Side-chain substitutions in a minibinder against a DUF952 domain-containing protein

The starting design is a helical minibinder of 84 residues that rests its second and third helices, and the loop after them, against a DUF952 domain-containing protein from Saccharomycetales. All structures and binding outcomes described here come from computation, not from experiment.

Target, possibly one domain of the protein: MVLYKILNEAPAEAAKDGSVPASTVLPLTPLDAKDGFIHLSTGDQLEGTLNAFFSDSTSVVLLYIDAPNSKESPILEGKTGNRPDSIIKWDWVESRKTYFAHIYGNLTNGDITKVVSITKSGARWENLDL

Starting design: MLSPDELIELAIRRMPYMRETFEQELAAVRALPTREARLARFERGMRYWEGSYANVHPGDPDAAEWLREWRAARARGGGRRAAR

Modelled complex:
Amino acid sequence: MVLYKILNEAPAEAAKDGSVPASTVLPLTPLDAKDGFIHLSTGDQLEGTLNAFFSDSTSVVLLYIDAPNSKESPILEGKTGNRPDSIIKWDWVESRKTYFAHIYGNLTNGDITKVVSITKSGARWENLDL
Amino acid sequence: MLSPDELIELAIRRMPYMRETFEQELAAVRALPTREARLARFERGMRYWEGSYANVHPGDPDAAEWLREWRAARARGGGRRAAR
Repeated sequence: MVLYKILNEAPAEAAKDGSVPASTVLPLTPLDAKDGFIHLSTGDQLEGTLNAFFSDSTSVVLLYIDAPNSKESPILEGKTGNRPDSIIKWDWVESRKTYFAHIYGNLTNGDITKVVSITKSGARWENLDL
Repeated sequence: MLSPDELIELAIRRMPYMRETFEQELAAVRALPTREARLARFERGMRYWEGSYANVHPGDPDAAEWLREWRAARARGGGRRAAR
């Protein structure tokens, strides 16, 4: 399945033009570094997350991450081809009353399949072209 | 005004959990061959972390102080915008 990292800007380490080695570690956001895991979203979770936390942004960057096809807890091992020691776990988020995928470990350039900019079509995030 | 190196070092003091990430950025900036390239890399990094903090931060006072300091440094350096 495809999981998404939402960013306001693409870091240089995310470039998919062949100029960045696959093993290059992406820079953590302050939120991810403080929490100790990287926050991801499913396609179905993007609109809600964008309107809750990115309502003041007119554009964002999505990092596409290919992951094991499971949304369930318990712990799922989601190894990327470049990071065998990083795992995807689905953790319950009480405020959202559902599970969200988190990366425990680092995200590398090779873990990213695609980098896409999307723009808000109106006053809200809706009708996302994924 | 504070240099790129001094701003990154100050950010590490405010957010020690960002130390490894900011040390990687400092090394990446220093590896570039020209002052213009180093400043452009630094400016992109500032936008990256400022944007990532401002929209999803759950009320961390240390990160808020860092964001205030970064915004103040950018405002001091932005006085040339009217001249270009």

From helix 2, binder Tyr17, Met18 and Thr21 cover target Pro27, Thr29, Pro30, Ala33 and Lys34. From helix 3, binder Tyr48 and Trp49 pack around target Pro27 and hydrogen-bond to the target backbone. Binder Arg41 and Asp60 form salt bridges with target Glu13 and Lys34, respectively. Each variant is compared with the baseline, the best design up to that point.

The first variant combines A28I, N55Q and A72E. Neither alanine has a steady target contact, while Asn55 hydrogen-bonds to target Asn8 and packs against it and Phe54. The combination is predicted to improve binding and becomes the baseline. Gln55 keeps only Phe54, Ile28 grazes target Glu13, and Glu72 makes no lasting contact, which leaves the gain without a clear explanation.

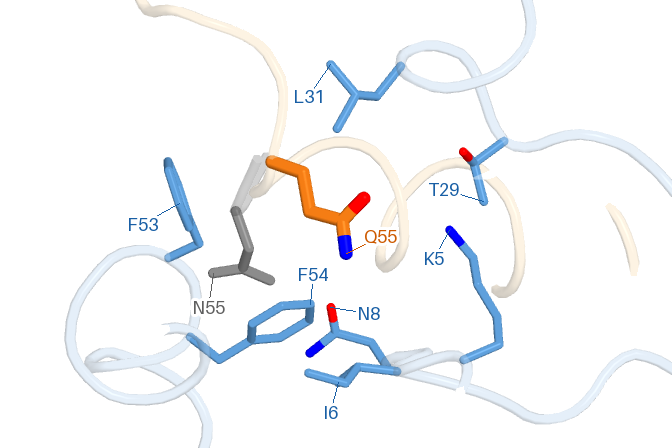
N55Q near target Asn8 and Phe54, with the old side chain gray, the new one orange and target residues blue. These views use one predicted model apiece and draw its polar contacts as dashes; the text follows the consensus of the predictions, so the two can differ.

R47V, S52D and Q55K replace residues that brush target Glu9, rest on Thr29 and pack against Phe54, respectively. This variant scores below the baseline. Val47 packs on target Glu9, Asp52 adds Pro30 and Lys55 adds Phe53, but binder Tyr17 loses target Pro30 and binder Arg44 loses target Ala12. Placing charges against largely nonpolar surface may be costly.

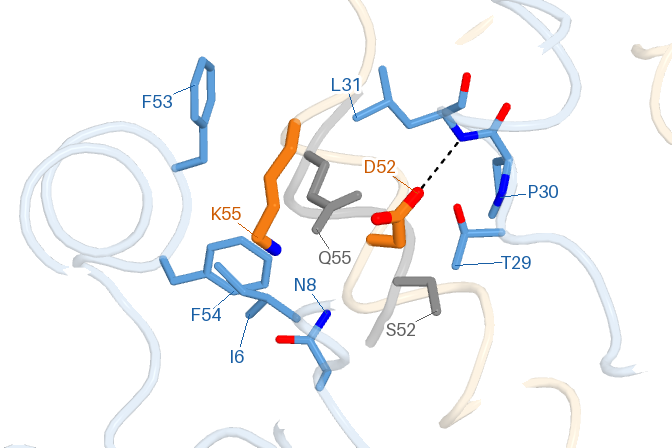
Q55K and S52D near target Thr29, Pro30, Phe53 and Phe54.

R44Y and R47L exchange two arginines, the first lying on target Ala12 and the second just reaching Glu9. Together they are predicted to impair binding severely, and the binder can no longer be placed reliably. Losing positive charge near target Glu9 and Glu13 may contribute.

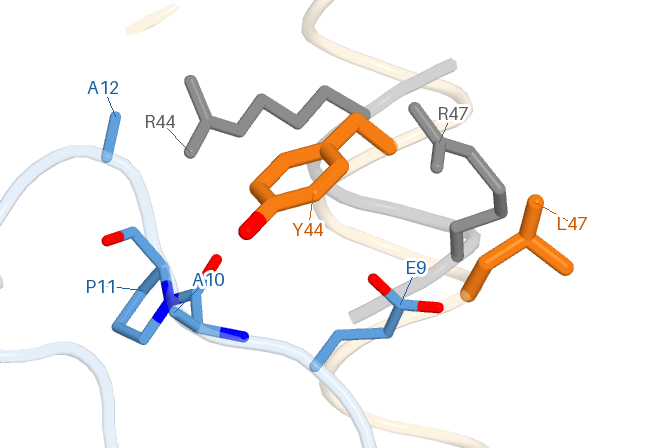
R44Y and R47L, overlaid on the baseline pose, beside target Glu9 and Ala12.

T21Y alters a small helix 2 residue that sits against target Pro27. It scores far below the baseline, with no dependable binding mode. The aromatic ring is probably too large for the space beside this target loop.

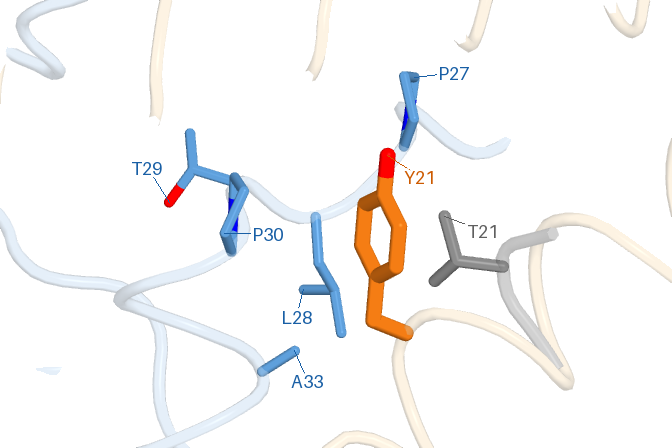
T21Y beside target Pro27 and Leu28.

G59P changes a loop glycine with no steady target contact. The substitution is predicted to strengthen binding and is carried forward. Pro59 also stays clear of the target. Binder Gln55 gains a hydrogen bond to target Asn8, while binder Tyr17 loses target Ala33 and binder Trp49 loses Pro30 and its bond to the Leu28 backbone. Proline may act indirectly by stiffening the loop.

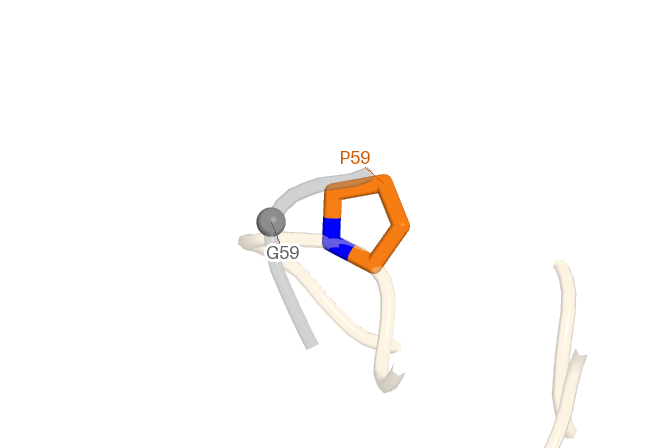
G59P, with the earlier binder overlaid on the new pose and no target residue near enough to draw.

M18K, S52Y and Y53K change three residues that all touch target Pro30, with Met18 also reaching Thr29. The variant is predicted to weaken binding greatly, and its position on the target becomes uncertain. Two new charges and a bulky ring plausibly disrupt the nonpolar packing around the proline, though their effects cannot be separated.

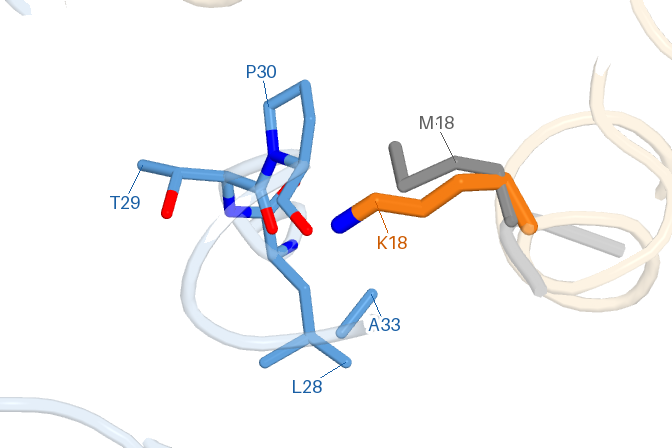
M18K, overlaid on the baseline pose, near target Thr29 and Pro30.

E50K reverses the charge of a helix 3 residue that has no persistent target contact. It scores below the baseline. Lys50 likewise makes none, and elsewhere contacts with target Leu31, Ala33 and Lys34 are gained, so the contacts do not explain the decline.

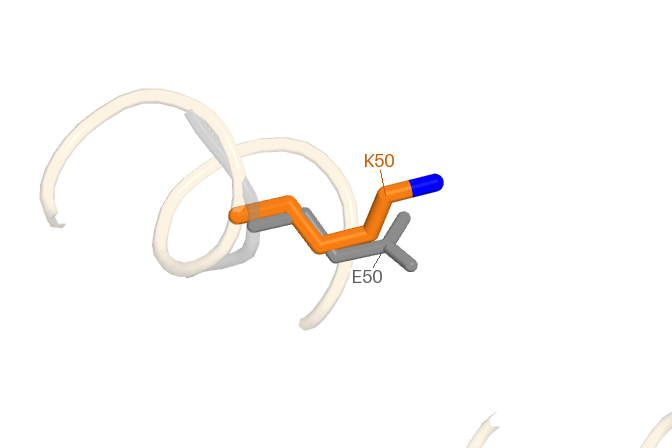
E50K, with no target residue near enough to draw.

Y17R and Y48I remove two tyrosines. Tyr17 lies on target Pro30 and Lys34, while Tyr48 spans Leu7, Glu9, Pro11 and Pro27 and hydrogen-bonds to the Pro27 backbone. Binding is predicted to be much weaker, and no convincing complex emerges. Isoleucine lacks the ring and hydroxyl for that role, and arginine may be repelled by target Lys34.

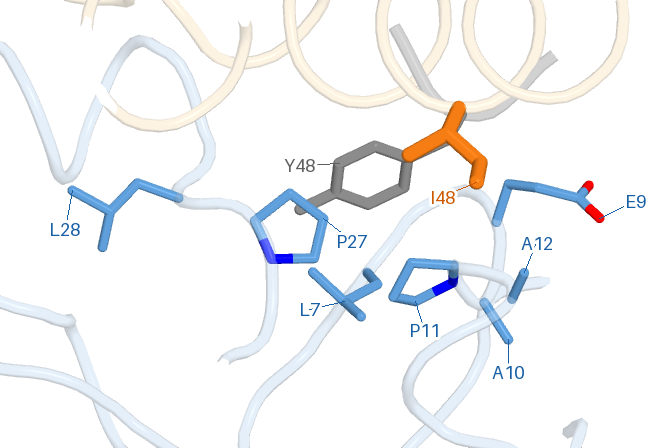
Y48I, overlaid on the baseline pose, among target Leu7, Pro11 and Pro27.

The next variant carries E20Q, Y53R and Q55F. Glu20 has no steady contact, Tyr53 touches target Pro30, and Gln55 meets Asn8 and Phe54. It scores far below the baseline. Gln20 hydrogen-bonds to target Asn106, and Arg53 leaves Pro30 for Asn8, Phe54 and a salt bridge with Asp56. Phe55 is left without a partner, and binder Ser52 loses target Pro30. The new polar contacts apparently do not make up for the lost packing.

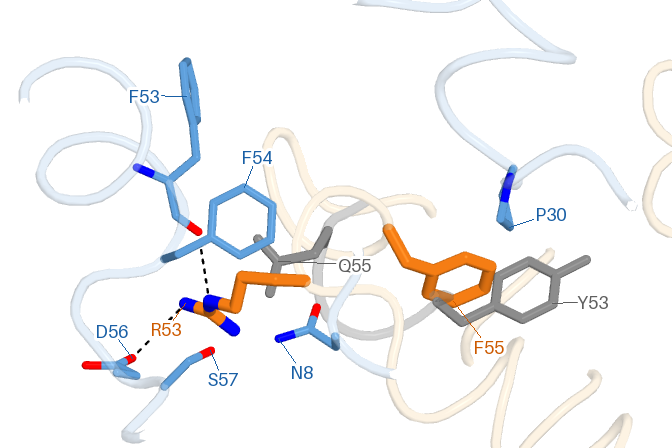
Q55F and Y53R near target Asn8, Pro30, Phe54 and Asp56.

Y17R, E20K and E25S replace the tyrosine on target Pro30 and Lys34, a glutamate without steady contacts, and a glutamate close to the like-charged target Glu13. The set is predicted to impair binding heavily and yields no trustworthy pose. Any relief of repulsion at Glu13 may be outweighed by losing the ring and adding positive charge near target Lys34.

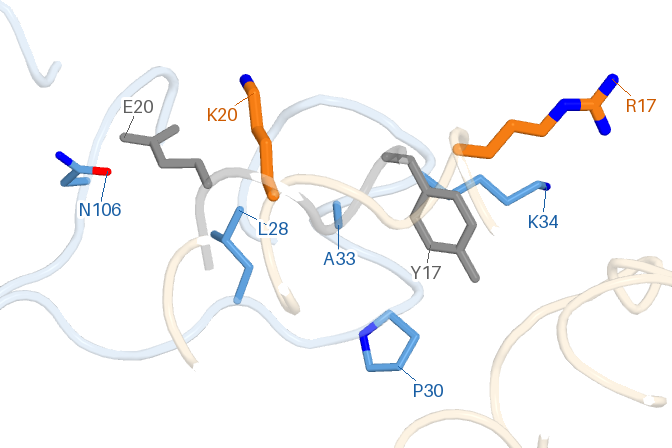
Y17R and E20K near target Pro30, Lys34 and Asn106.

Y53F removes the hydroxyl from a ring on target Pro30, and A82P changes a tail residue with no steady contact. The pair scores above the baseline and replaces it. Phe53 still packs on target Pro30 and Pro82 remains free, while binder Gln55 loses its hydrogen bond to target Asn8. The hydroxyl thus seems dispensable, although either substitution could supply the gain.

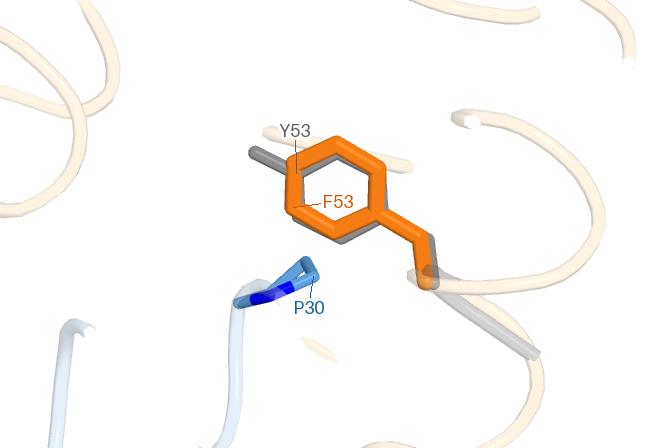
Y53F beside target Pro30.

T21D introduces an acid where threonine contacts target Pro27. This is predicted to weaken binding. Asp21 instead packs on target Leu28 and hydrogen-bonds to its backbone, which may not repay the cost of partly burying a charge.

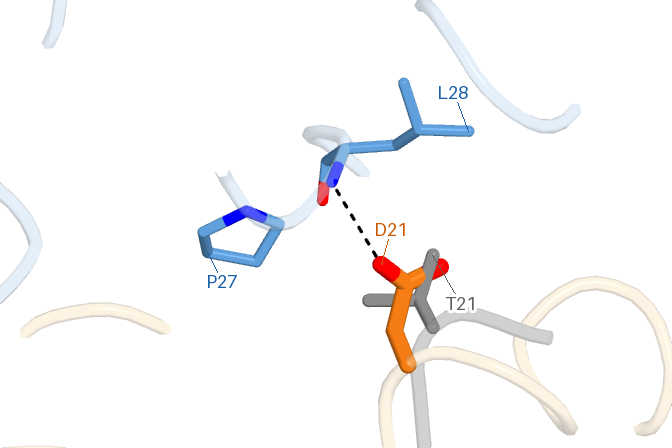
T21D beside target Pro27 and Leu28.

S52R changes the serine that now rests on target Pro30. The variant falls far below the baseline in the predictions and finds no reliable placement. A long, charged side chain probably cannot fit where helix 3 approaches the target so closely.

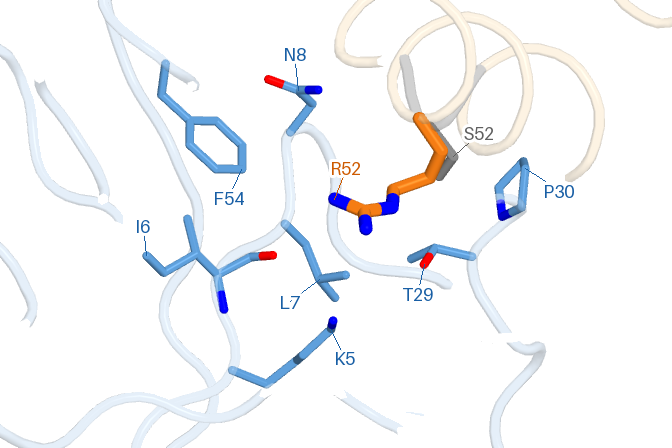
S52R, overlaid on the baseline pose, near target Asn8, Thr29, Pro30 and Phe54.

Q24G and I28Y act on helix 2, where Gln24 hydrogen-bonds to the backbone of target Val25 and Ile28 lightly touches Glu13. A large loss of binding is predicted. Tyr28 packs against target Glu13 and binder Tyr48 picks up target Glu9, but Gly24 has no steady contact. The missing hydrogen bond and glycine's tendency to loosen helices are plausible causes.

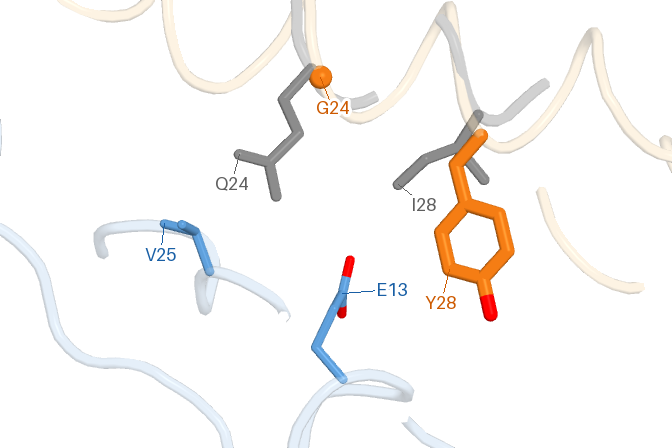
I28Y and Q24G near target Glu13 and Val25.

Y17M, Y48H and G51H replace the tyrosine on target Pro30 and Lys34, the tyrosine on Leu7, Pro11 and Pro27, and a glycine whose backbone hydrogen-bonds to Asn8. The variant scores far below the baseline, and its docking is unresolved. Loss of both tyrosines and crowding at position 51 may each play a part.

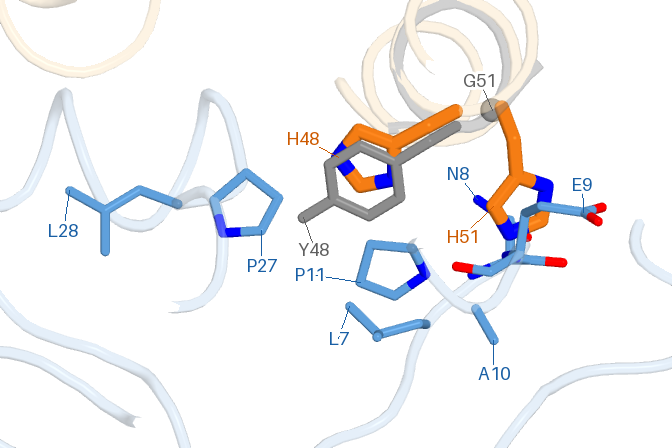
Y48H and G51H, overlaid on the baseline pose, near target Leu7, Asn8, Pro11 and Pro27.

T21V, E50K and G51P change the threonine on target Pro27, the non-contacting glutamate and the glycine bonded to Asn8. The combination is predicted to improve binding and is adopted. Val21 packs on target Leu28, Pro51 packs on Asn8, and Lys50 stays off the target. Binder Val56 gains target Lys34, while binder Trp49 and Gln55 lose target Pro27 and Asn8, respectively. Since E50K alone scored below an earlier baseline, the compact, nonpolar valine and proline are the likelier contributors.

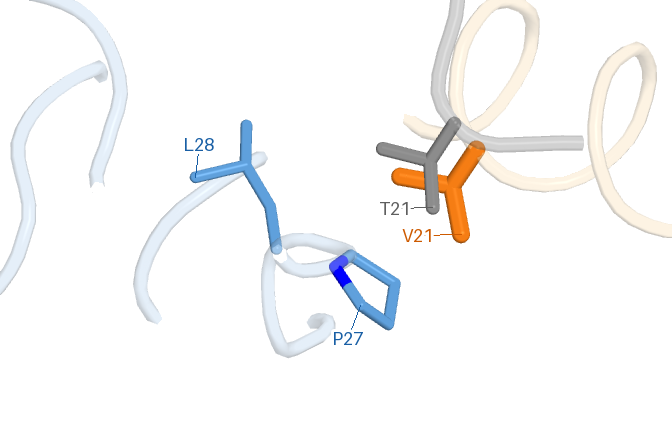
T21V beside target Pro27 and Leu28.

Y48H is then made alone, at a tyrosine that packs on target Leu7, Pro11, Pro27 and Thr29 and hydrogen-bonds to the Pro27 backbone. It scores below the baseline. His48 keeps target Leu7 and Pro11 and bonds to the Glu9 backbone, but loses Pro27 and Thr29, suggesting that the shorter ring cannot span the site.

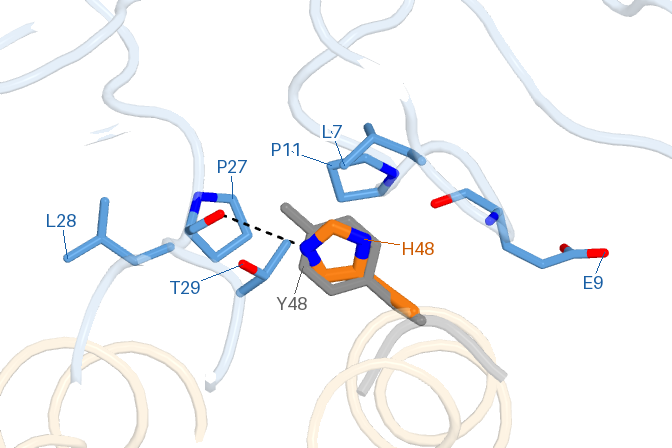
Y48H among target Leu7, Glu9, Pro11, Pro27 and Thr29.

The best design overall carries T21V, A28I, E50K, G51P, Y53F, N55Q, G59P, A72E and A82P. It is predicted to bind far better than the starting design, and its interface is modelled with confidence.

Final design: MLSPDELIELAIRRMPYMREVFEQELAIVRALPTREARLARFERGMRYWKPSFAQVHPPDPDAAEWLREWREARARGGGRRPAR

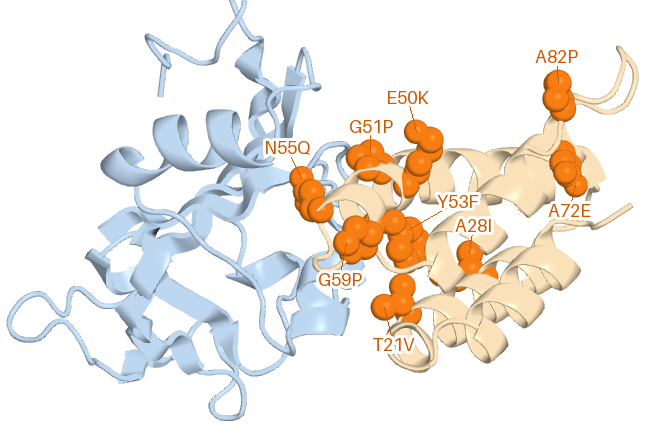
The final complex, with the target pale blue, the binder pale orange and side chains that differ from the start as orange spheres.

For this target, the predictions favor a mostly nonpolar face over the stretch from Pro27 to Lys34. Binder position 48 suits tyrosine, which reaches from target Leu7 and Pro11 to Pro27 and bonds to the backbone there. Binder Met18, Trp49, Phe53 and Val56 surround target Pro30, and Tyr17 covers Ala33 and Lys34. Small, uncharged side chains suit position 21, beside target Leu28, and position 52, where serine bonds to the Leu31 backbone.

At the edges, the best model pairs binder Arg41 and Arg47 with target Glu13 and Glu9, and bonds Arg44 to the Ala10 backbone. Binder Pro51 lies on target Asn8 and Gln55 on Phe54, while proline is favored at loop position 59. The predictions argue against bulk or negative charge at 21, arginine at 52 and histidine at 48. With less certainty, because these changes came only in combinations, they also disfavor replacing Tyr17, Gln24 or the arginines at 44 and 47, and putting positive charges at 18 or 53.